User: Which surface of the target does this nanobody cover? The target is a plasmid stabilization protein from Pseudomonadota, possibly one domain of it.

Target sequence: MPSYRIEIAKQAQKQLRRLPVRVQENIAEKIAILGINPVNPGLDIKRLVNNPLGEFRLRVGNYRVIFNRDDTIRIIQIILIGHRKLIYK

Starting nanobody: DVQLVESGGGLVQPGGSLRLSCAASGRTLGIVVMGWFRQAPGKEREFIGAISWSNGITYYALSEKGRFTISRDNSKNTLYLQMNSLRPEDTAVYYCAAVRLVRSNRQLKETYWGQGTLVTVSS

In silico complex, binder last:
Amino acid sequence: MPSYRIEIAKQAQKQLRRLPVRVQENIAEKIAILGINPVNPGLDIKRLVNNPLGEFRLRVGNYRVIFNRDDTIRIIQIILIGHRKLIYK
Amino acid sequence: DVQLVESGGGLVQPGGSLRLSCAASGRTLGIVVMGWFRQAPGKEREFIGAISWSNGITYYALSEKGRFTISRDNSKNTLYLQMNSLRPEDTAVYYCAAVRLVRSNRQLKETYWGQGTLVTVSS
């Protein structure tokens, strides 16, 4: 069973589905690992400081997954998914 | 609609080795990751590690000390767990899991579980 429940915002779902299928698969893989163990050393995660988009960023190649994490109720909320050059604007 | 069948469990002495297998069948198209978990009596299910189904990159639990190796054989739709230097605390039911990408408005993925295979490490 995953350690965290993954919730994916509607905007993030739309963003993901517009990406090439191979990229969708890579991102889905990393999100699955994130839910199992959000501190896994195989995940490239940075804390975002003073960023209105969200708390954390997961890197998947040229793509970024912005998410929030609540360790008390064990929920990870996927907020935005997009190319690194476009997601911060 | 994905069936996972673990095998290879059994009784083994401390210091021994064992290789577990997990065969996937059914709607396996779209599987993105497979992994191993275990559950010792009276404990919560524990993540061991996972492997990307497309590129073979592995992800191990932080607690993993390098005694276990995850691999796959895509031609057989089979996941493996090689366990070395086994200890009595490795005694558990070992479960295989698979994550498949789905095209649902409400879900991005589904997780499937096997029935488990018992590993007993005892002198």

Advisor: It mainly covers a helical face, from target Gln24 to Ile36, where nonpolar Ala28, Ala32 and Ile33 lie beside charged Glu29 and Lys30. It also reaches the following loop around Asn40, strand residue Ile8, and another helix at Leu16 and Arg17. The structures are computed, not measured, so every effect on binding is a prediction too. Numbering is sequential along each chain, without an antibody scheme.

User: What happens on mutating binder valine 33 to tyrosine?

Advisor: It is expected to hurt badly. Val33, in CDR1, only grazes target Glu29, Ala32 and Ile33, and the mutant cannot be placed reliably. The gap against the helix may be too small for an aromatic ring.

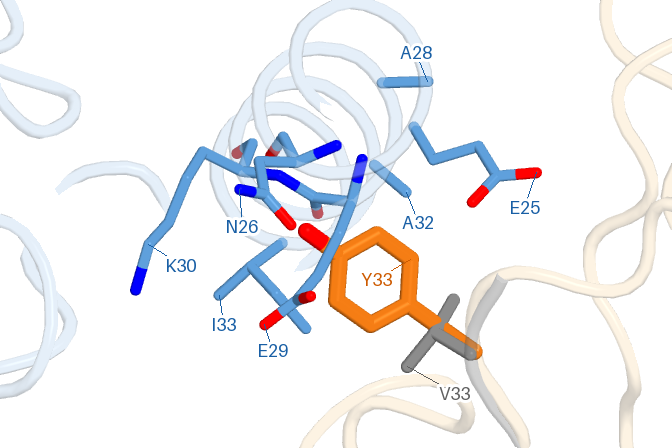
Valine 33 to tyrosine, overlaid on the earlier pose, with the old side chain gray, the new one orange and target residues, including Glu29, Ala32 and Ile33, blue. In every panel, a dashed line is a polar contact in that particular model; the discussion ignores those that don't recur across predictions.

User: And leucine 101 to valine?

Advisor: This mutation is predicted to be severely damaging. Leu101 in CDR3 rests against target Gln24 and Glu25. Valine may be too short to reach them, though the mutant has no dependable pose to confirm that.

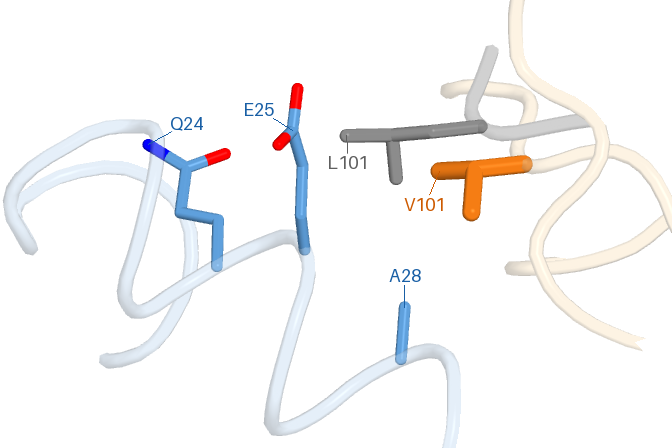
Leucine 101 to valine, near target Gln24, Glu25 and Ala28.

User: What about alanine 50 to leucine?

Advisor: Leucine is expected to hurt greatly. Ala50 in CDR2 just brushes target Ile33, and the mutant's placement is uncertain. A light contact need not mean spare room, and leucine may crowd the helix.

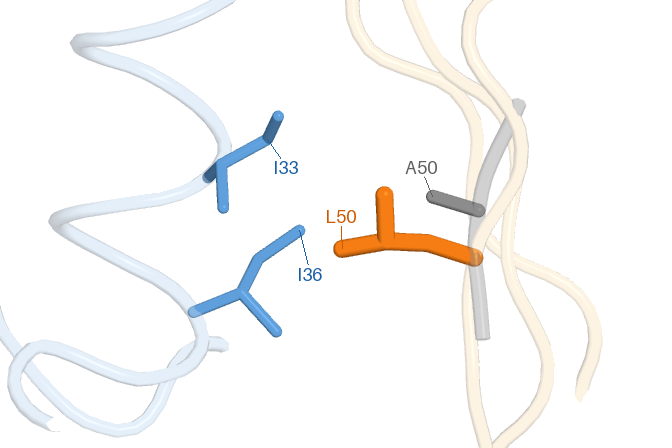
Alanine 50 to leucine, beside target Ile33 and Ile36.

User: Serine 52 to aspartate, together with asparagine 105 to phenylalanine?

Advisor: The pair is predicted to be very damaging. Ser52 in CDR2 hydrogen-bonds to target Glu29, while Asn105 in CDR3 skims target Gln13 and Arg17. Aspartate could repel the glutamate, but with no trustworthy pose and simultaneous mutations, neither can be singled out.

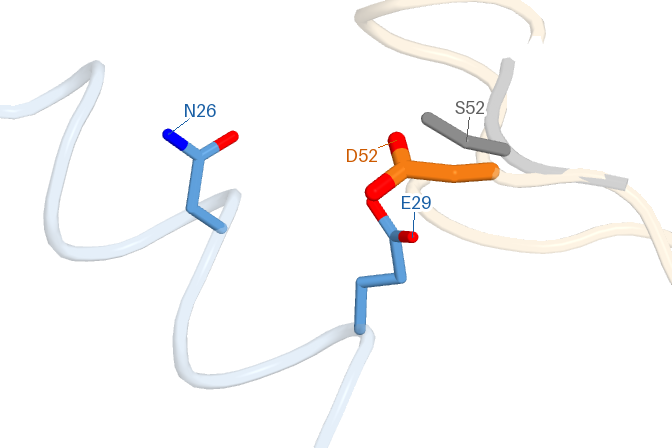
Serine 52 to aspartate, overlaid on the earlier pose, near target Asn26 and Glu29.

User: Serine 54 to tyrosine with asparagine 55 to proline?

Advisor: Together they are expected to hurt. In CDR2, Ser54 lightly meets target Asn26, and Asn55 has no consistent partner. The mutant's pose is unresolved, so the contacts offer little explanation.

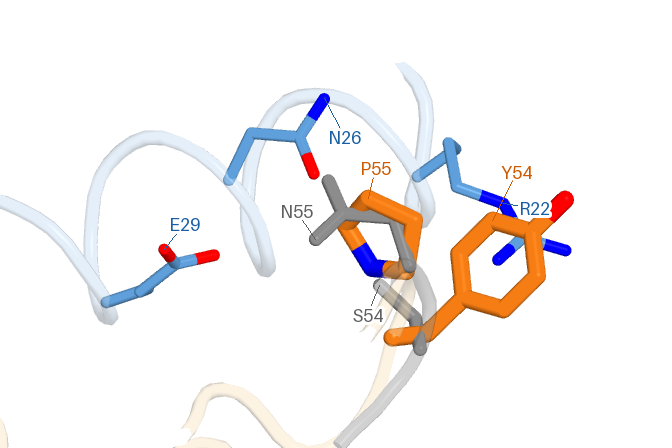
Serine 54 to tyrosine and asparagine 55 to proline, with target Arg22, Asn26 and Glu29.

User: How does serine 52 to proline fare?

Advisor: It is predicted to be highly damaging, and no reliable pose emerges. Proline lacks the hydroxyl that serine offers target Glu29, and its ring may also distort CDR2.

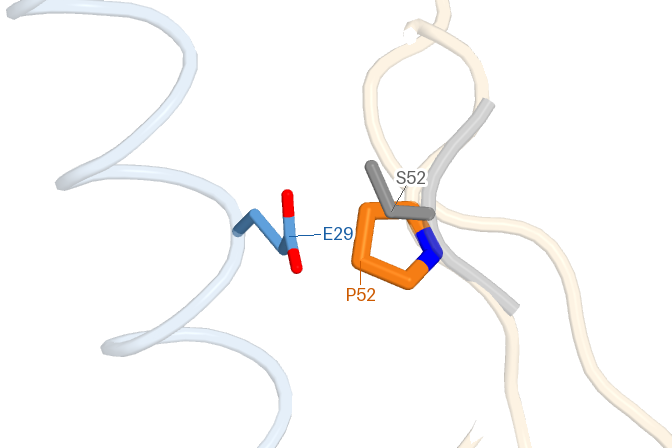
Serine 52 to proline, overlaid on the earlier pose, beside target Glu29.

User: And lysine 109 to phenylalanine?

Advisor: This is expected to help greatly, and the mutant replaces the starting design as the current lead. Lys109 in CDR3 scarcely reaches target Ala32, whereas phenylalanine lies against Ala28, Ile31 and Ala32. That nonpolar patch probably suits a ring much better than a charged amine. Nearby, binder Val33 settles onto target Glu29 and Ile33, and binder Leu101 onto target Ala28.

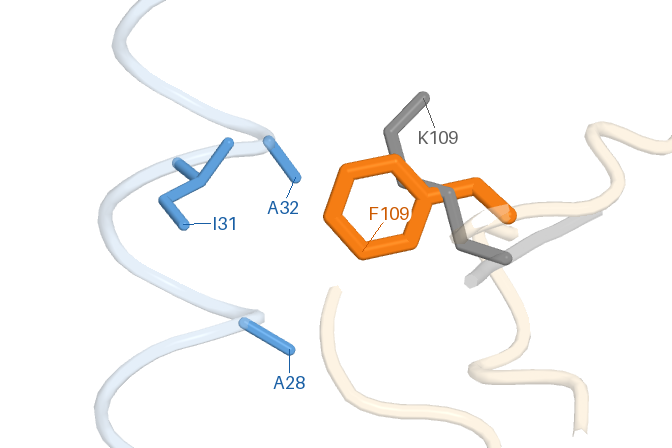
Lysine 109 to phenylalanine, with target Ala28, Ile31 and Ala32.

User: On that lead, what about tyrosine 59 to phenylalanine plus leucine 101 to histidine?

Advisor: The combination is predicted to be severely damaging. Tyr59 in CDR2 hydrogen-bonds to target Glu29 and Lys30 and leans on Ile33, Asn40 and Gly42. Binder Leu101 covers target Gln24, Glu25 and Ala28. The mutant cannot be positioned with confidence; the missing hydroxyl, the more polar histidine or both could be responsible.

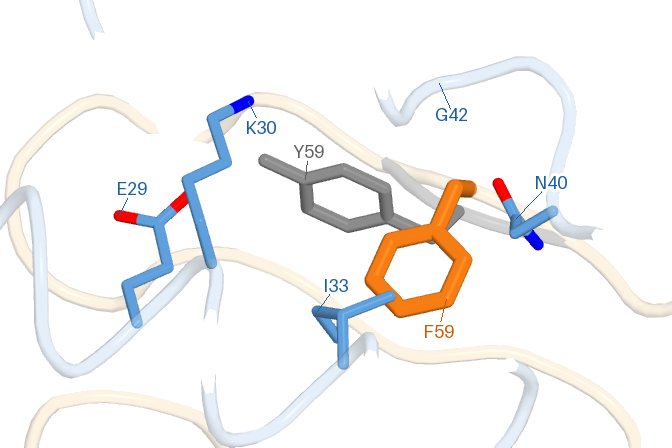
Tyrosine 59 to phenylalanine, overlaid on the earlier pose, with target Glu29, Lys30, Ile33 and Asn40.

User: Tyrosine 59 to glutamine, alone?

Advisor: Glutamine is expected to hurt badly. It still touches target Ile33 and hydrogen-bonds to Asn40, but gives up the bonds to Glu29 and Lys30. Binder Tyr60 also loses its backbone hydrogen bond to target Asn40, and gains elsewhere apparently do not compensate.

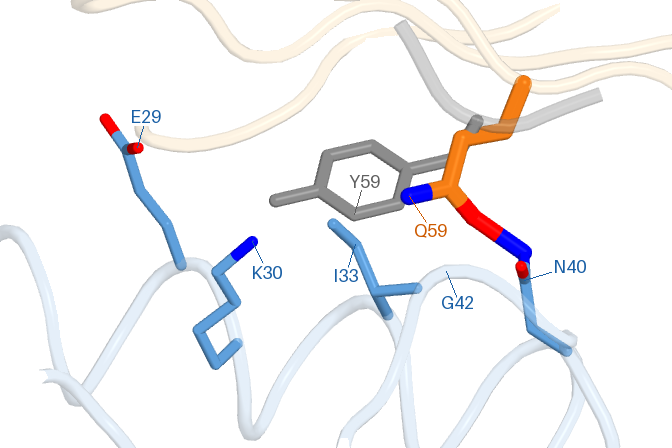
Tyrosine 59 to glutamine, with target Glu29, Lys30, Ile33 and Asn40.

User: What does leucine 101 to isoleucine do?

Advisor: It is predicted to be tolerated, without benefit, so the lead keeps leucine. Isoleucine retains target Gln24 and Ala28 while dropping Glu25. Since isoleucine and valine are both beta-branched, size may matter more than branching, although the valine mutant also lacks binder Phe109.

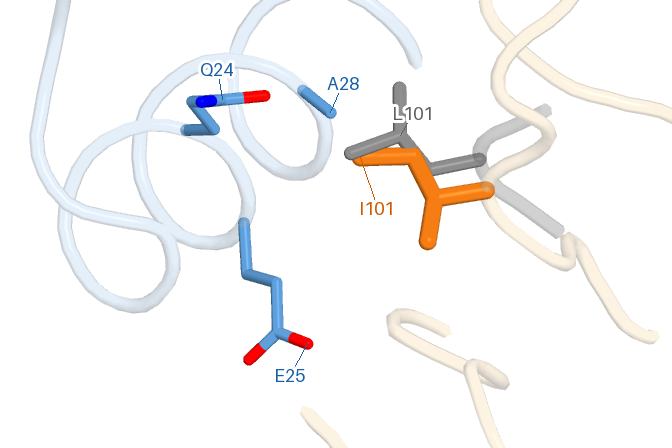
Leucine 101 to isoleucine, near target Gln24, Glu25 and Ala28.

User: Asparagine 55 to serine with asparagine 105 to arginine?

Advisor: This pair is predicted to be advantageous, and both join the current lead. Direct contacts stay faint: binder position 55 remains near target Glu29, and position 105 goes from brushing target Gln13 and Arg17 to brushing Ile8 and Gln13. However, binder Arg106 gains a salt bridge to target Glu7 and a backbone-to-backbone hydrogen bond with Ile8, while binder Tyr59 loses its bond to target Glu29. The benefit may be indirect and cannot be assigned to either mutation.

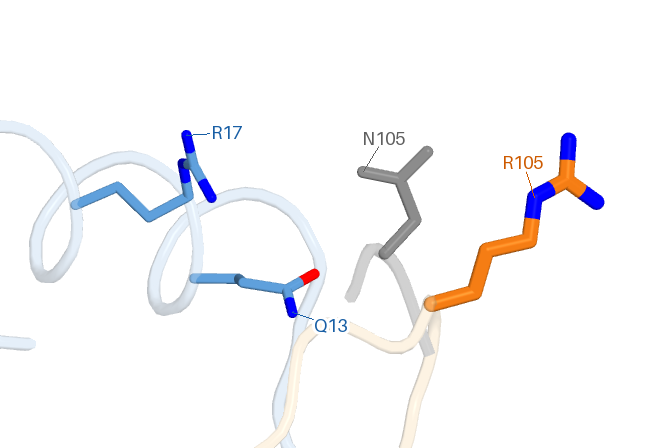
Asparagine 105 to arginine, near target Gln13 and Arg17.

User: And arginine 103 to methionine?

Advisor: Methionine is expected to help and is carried into the current lead. Arg103 in CDR3 lies against target Arg17, bringing positive charges together. Methionine nestles against target Gln13, Leu16 and Arg17, with a backbone hydrogen bond to Arg17. It plausibly removes the repulsion while adding nonpolar contact.

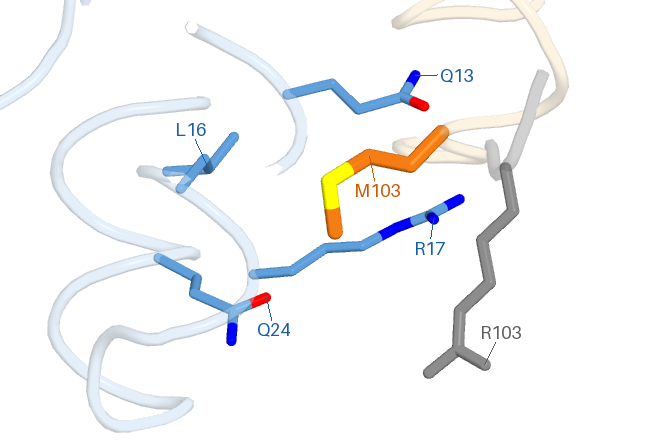
Arginine 103 to methionine, with target Gln13, Leu16, Arg17 and Gln24.

User: Tyrosine 59 to valine with threonine 111 to methionine?

Advisor: These mutations are expected to hurt. Valine touches target Ile36 in place of tyrosine's partners Lys30, Ile33, Asn40 and Gly42. In CDR3, position 111 trades target Pro2 for Met1, and the whole pose shifts. Losing tyrosine is a plausible cause, but this mutant does not isolate it.

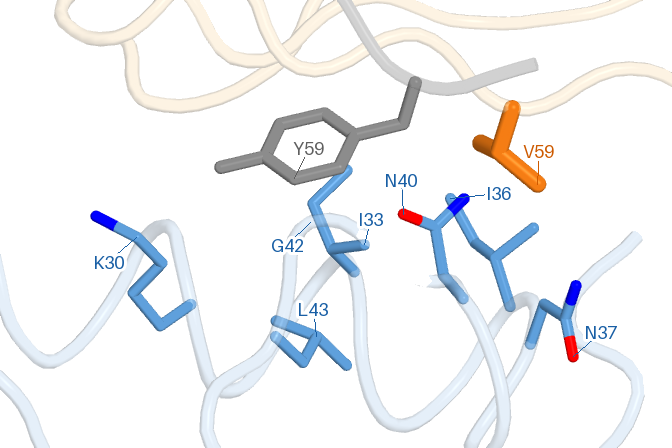
Tyrosine 59 to valine, with target Lys30, Ile33, Ile36 and Asn40.

User: How about tyrosine 59 to aspartate?

Advisor: That is predicted to be very damaging. Aspartate keeps contact with target Ile33 and Asn40 but loses Gly42 and, despite the opposite charge, the bond to Lys30. It is probably too short. Hydrogen bonds from binder Ser54 to target Glu29 and from binder Tyr60 to target Asn40 also disappear.

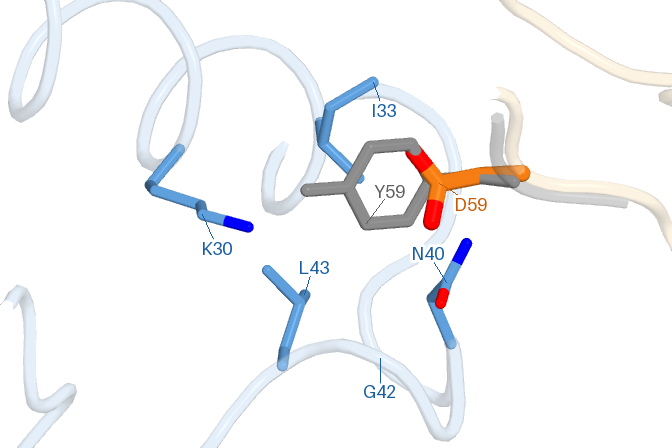
Tyrosine 59 to aspartate, with target Lys30, Ile33, Asn40 and Gly42.

User: Valine 99 to methionine?

Advisor: It is expected to make little difference, so valine stays. This CDR3 residue rests on target Ala32, and methionine also reaches Ile36. There seems to be room, but filling it brings no predicted gain.

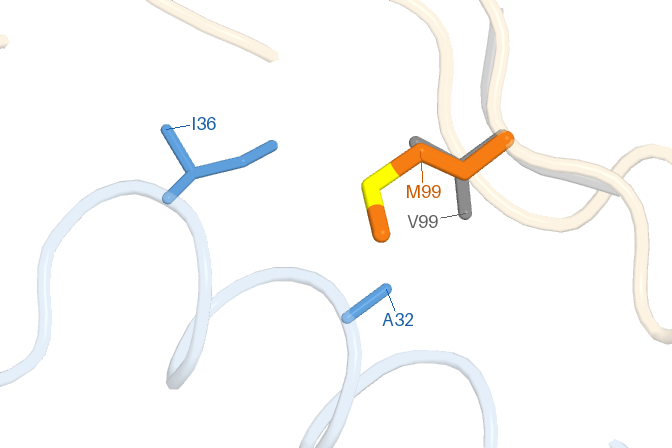
Valine 99 to methionine, beside target Ala32 and Ile36.

User: What about glutamine 107 to arginine?

Advisor: The mutation is predicted to be neutral and is not kept. This CDR3 position swaps glancing contact with target Ile8 and Gln13 for equally light contact with Arg5. Binder Arg106 loses its backbone bond to target Ile8 at no evident cost.

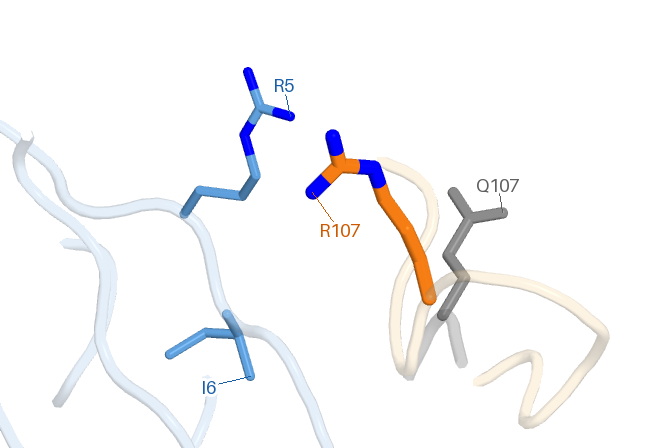
Glutamine 107 to arginine, near target Arg5 and Ile6.

User: And valine 33 to leucine?

Advisor: Leucine is predicted to be tolerated, leaving the current lead unchanged. It keeps target Ile33 but lets go of Glu29 and Ala32. Target Glu29 loses its contacts with binder Ser52 and Ser54 while regaining a hydrogen bond from binder Tyr59, so the changes may offset each other.

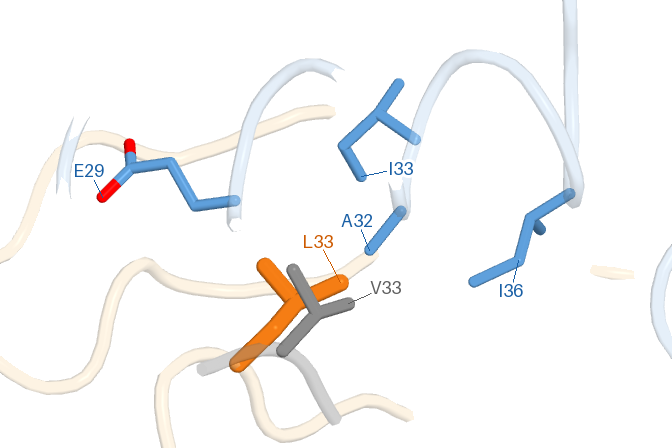
Valine 33 to leucine, with target Glu29, Ala32, Ile33 and Ile36.

User: Arginine 106 to glycine?

Advisor: It is expected neither to help nor to hurt, and arginine stays. Both residues pair this CDR3 position with target Ile8 through a backbone hydrogen bond, which needs no side chain.

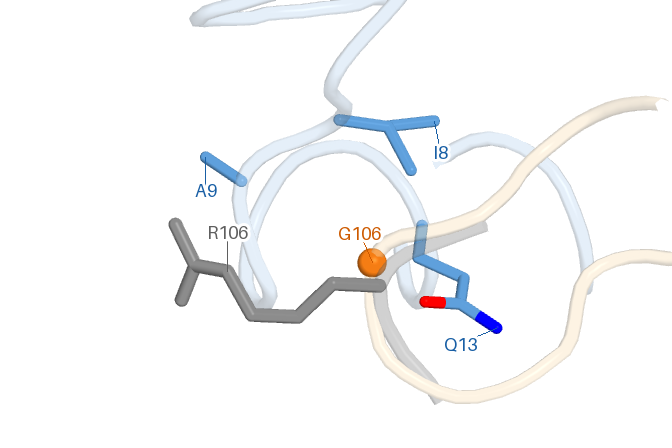
Arginine 106 to glycine, near target Ile8, Ala9 and Gln13.

User: Leucine 29 to serine with methionine 103 to glycine?

Advisor: The pair is predicted to be damaging, so the current lead stands. Binder position 29, in CDR1, makes no lasting target contact either way. Glycine gives up methionine's hold on target Gln13, Leu16 and Arg17, and binder Arg105 and Arg106 lose backbone bonds to the target. That suggests a loosened CDR3, although the serine could contribute indirectly.

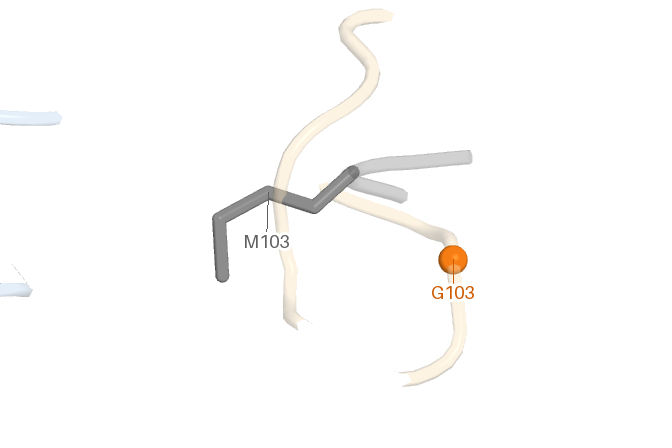
Methionine 103 to glycine, with the old binder overlaid on the new pose and no target residue close enough to draw.

User: Which design ranks highest overall?

Advisor: The one combining lysine 109 to phenylalanine, asparagine 55 to serine, asparagine 105 to arginine and arginine 103 to methionine. Together these are expected to help greatly relative to the start, and the interface is modeled with confidence.

Its sequence: DVQLVESGGGLVQPGGSLRLSCAASGRTLGIVVMGWFRQAPGKEREFIGAISWSSGITYYALSEKGRFTISRDNSKNTLYLQMNSLRPEDTAVYYCAAVRLVMSRRQLFETYWGQGTLVTVSS

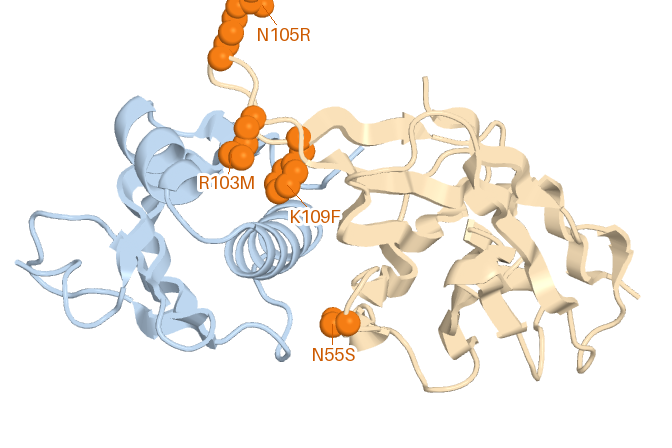
The whole final complex, with the target pale blue, the binder pale orange and side chains that differ from the start as orange spheres.

User: What does this target want from a binder?

Advisor: The predictions favor nonpolar side chains on both helices: binder Phe109 over target Ala28, Ile31 and Ala32, and uncharged binder Met103 beside target Leu16 and Arg17. They also favor binder Tyr59, whose ring and hydroxyl link target Lys30 and Ile33 to the Asn40 loop. Around these, binder serines 52, 54 and 55 meet target Glu29, and the backbone at binder position 106 pairs with target Ile8.

Elsewhere on the binder, they favor valine or leucine at 33, alanine at 50, and leucine or isoleucine at 101, with some freedom at 99, 106 and 107. They argue against replacing Tyr59, crowding the helix with tyrosine at 33 or leucine at 50, putting proline at 52, shortening 101 to valine, and placing a positive charge at 103 next to target Arg17.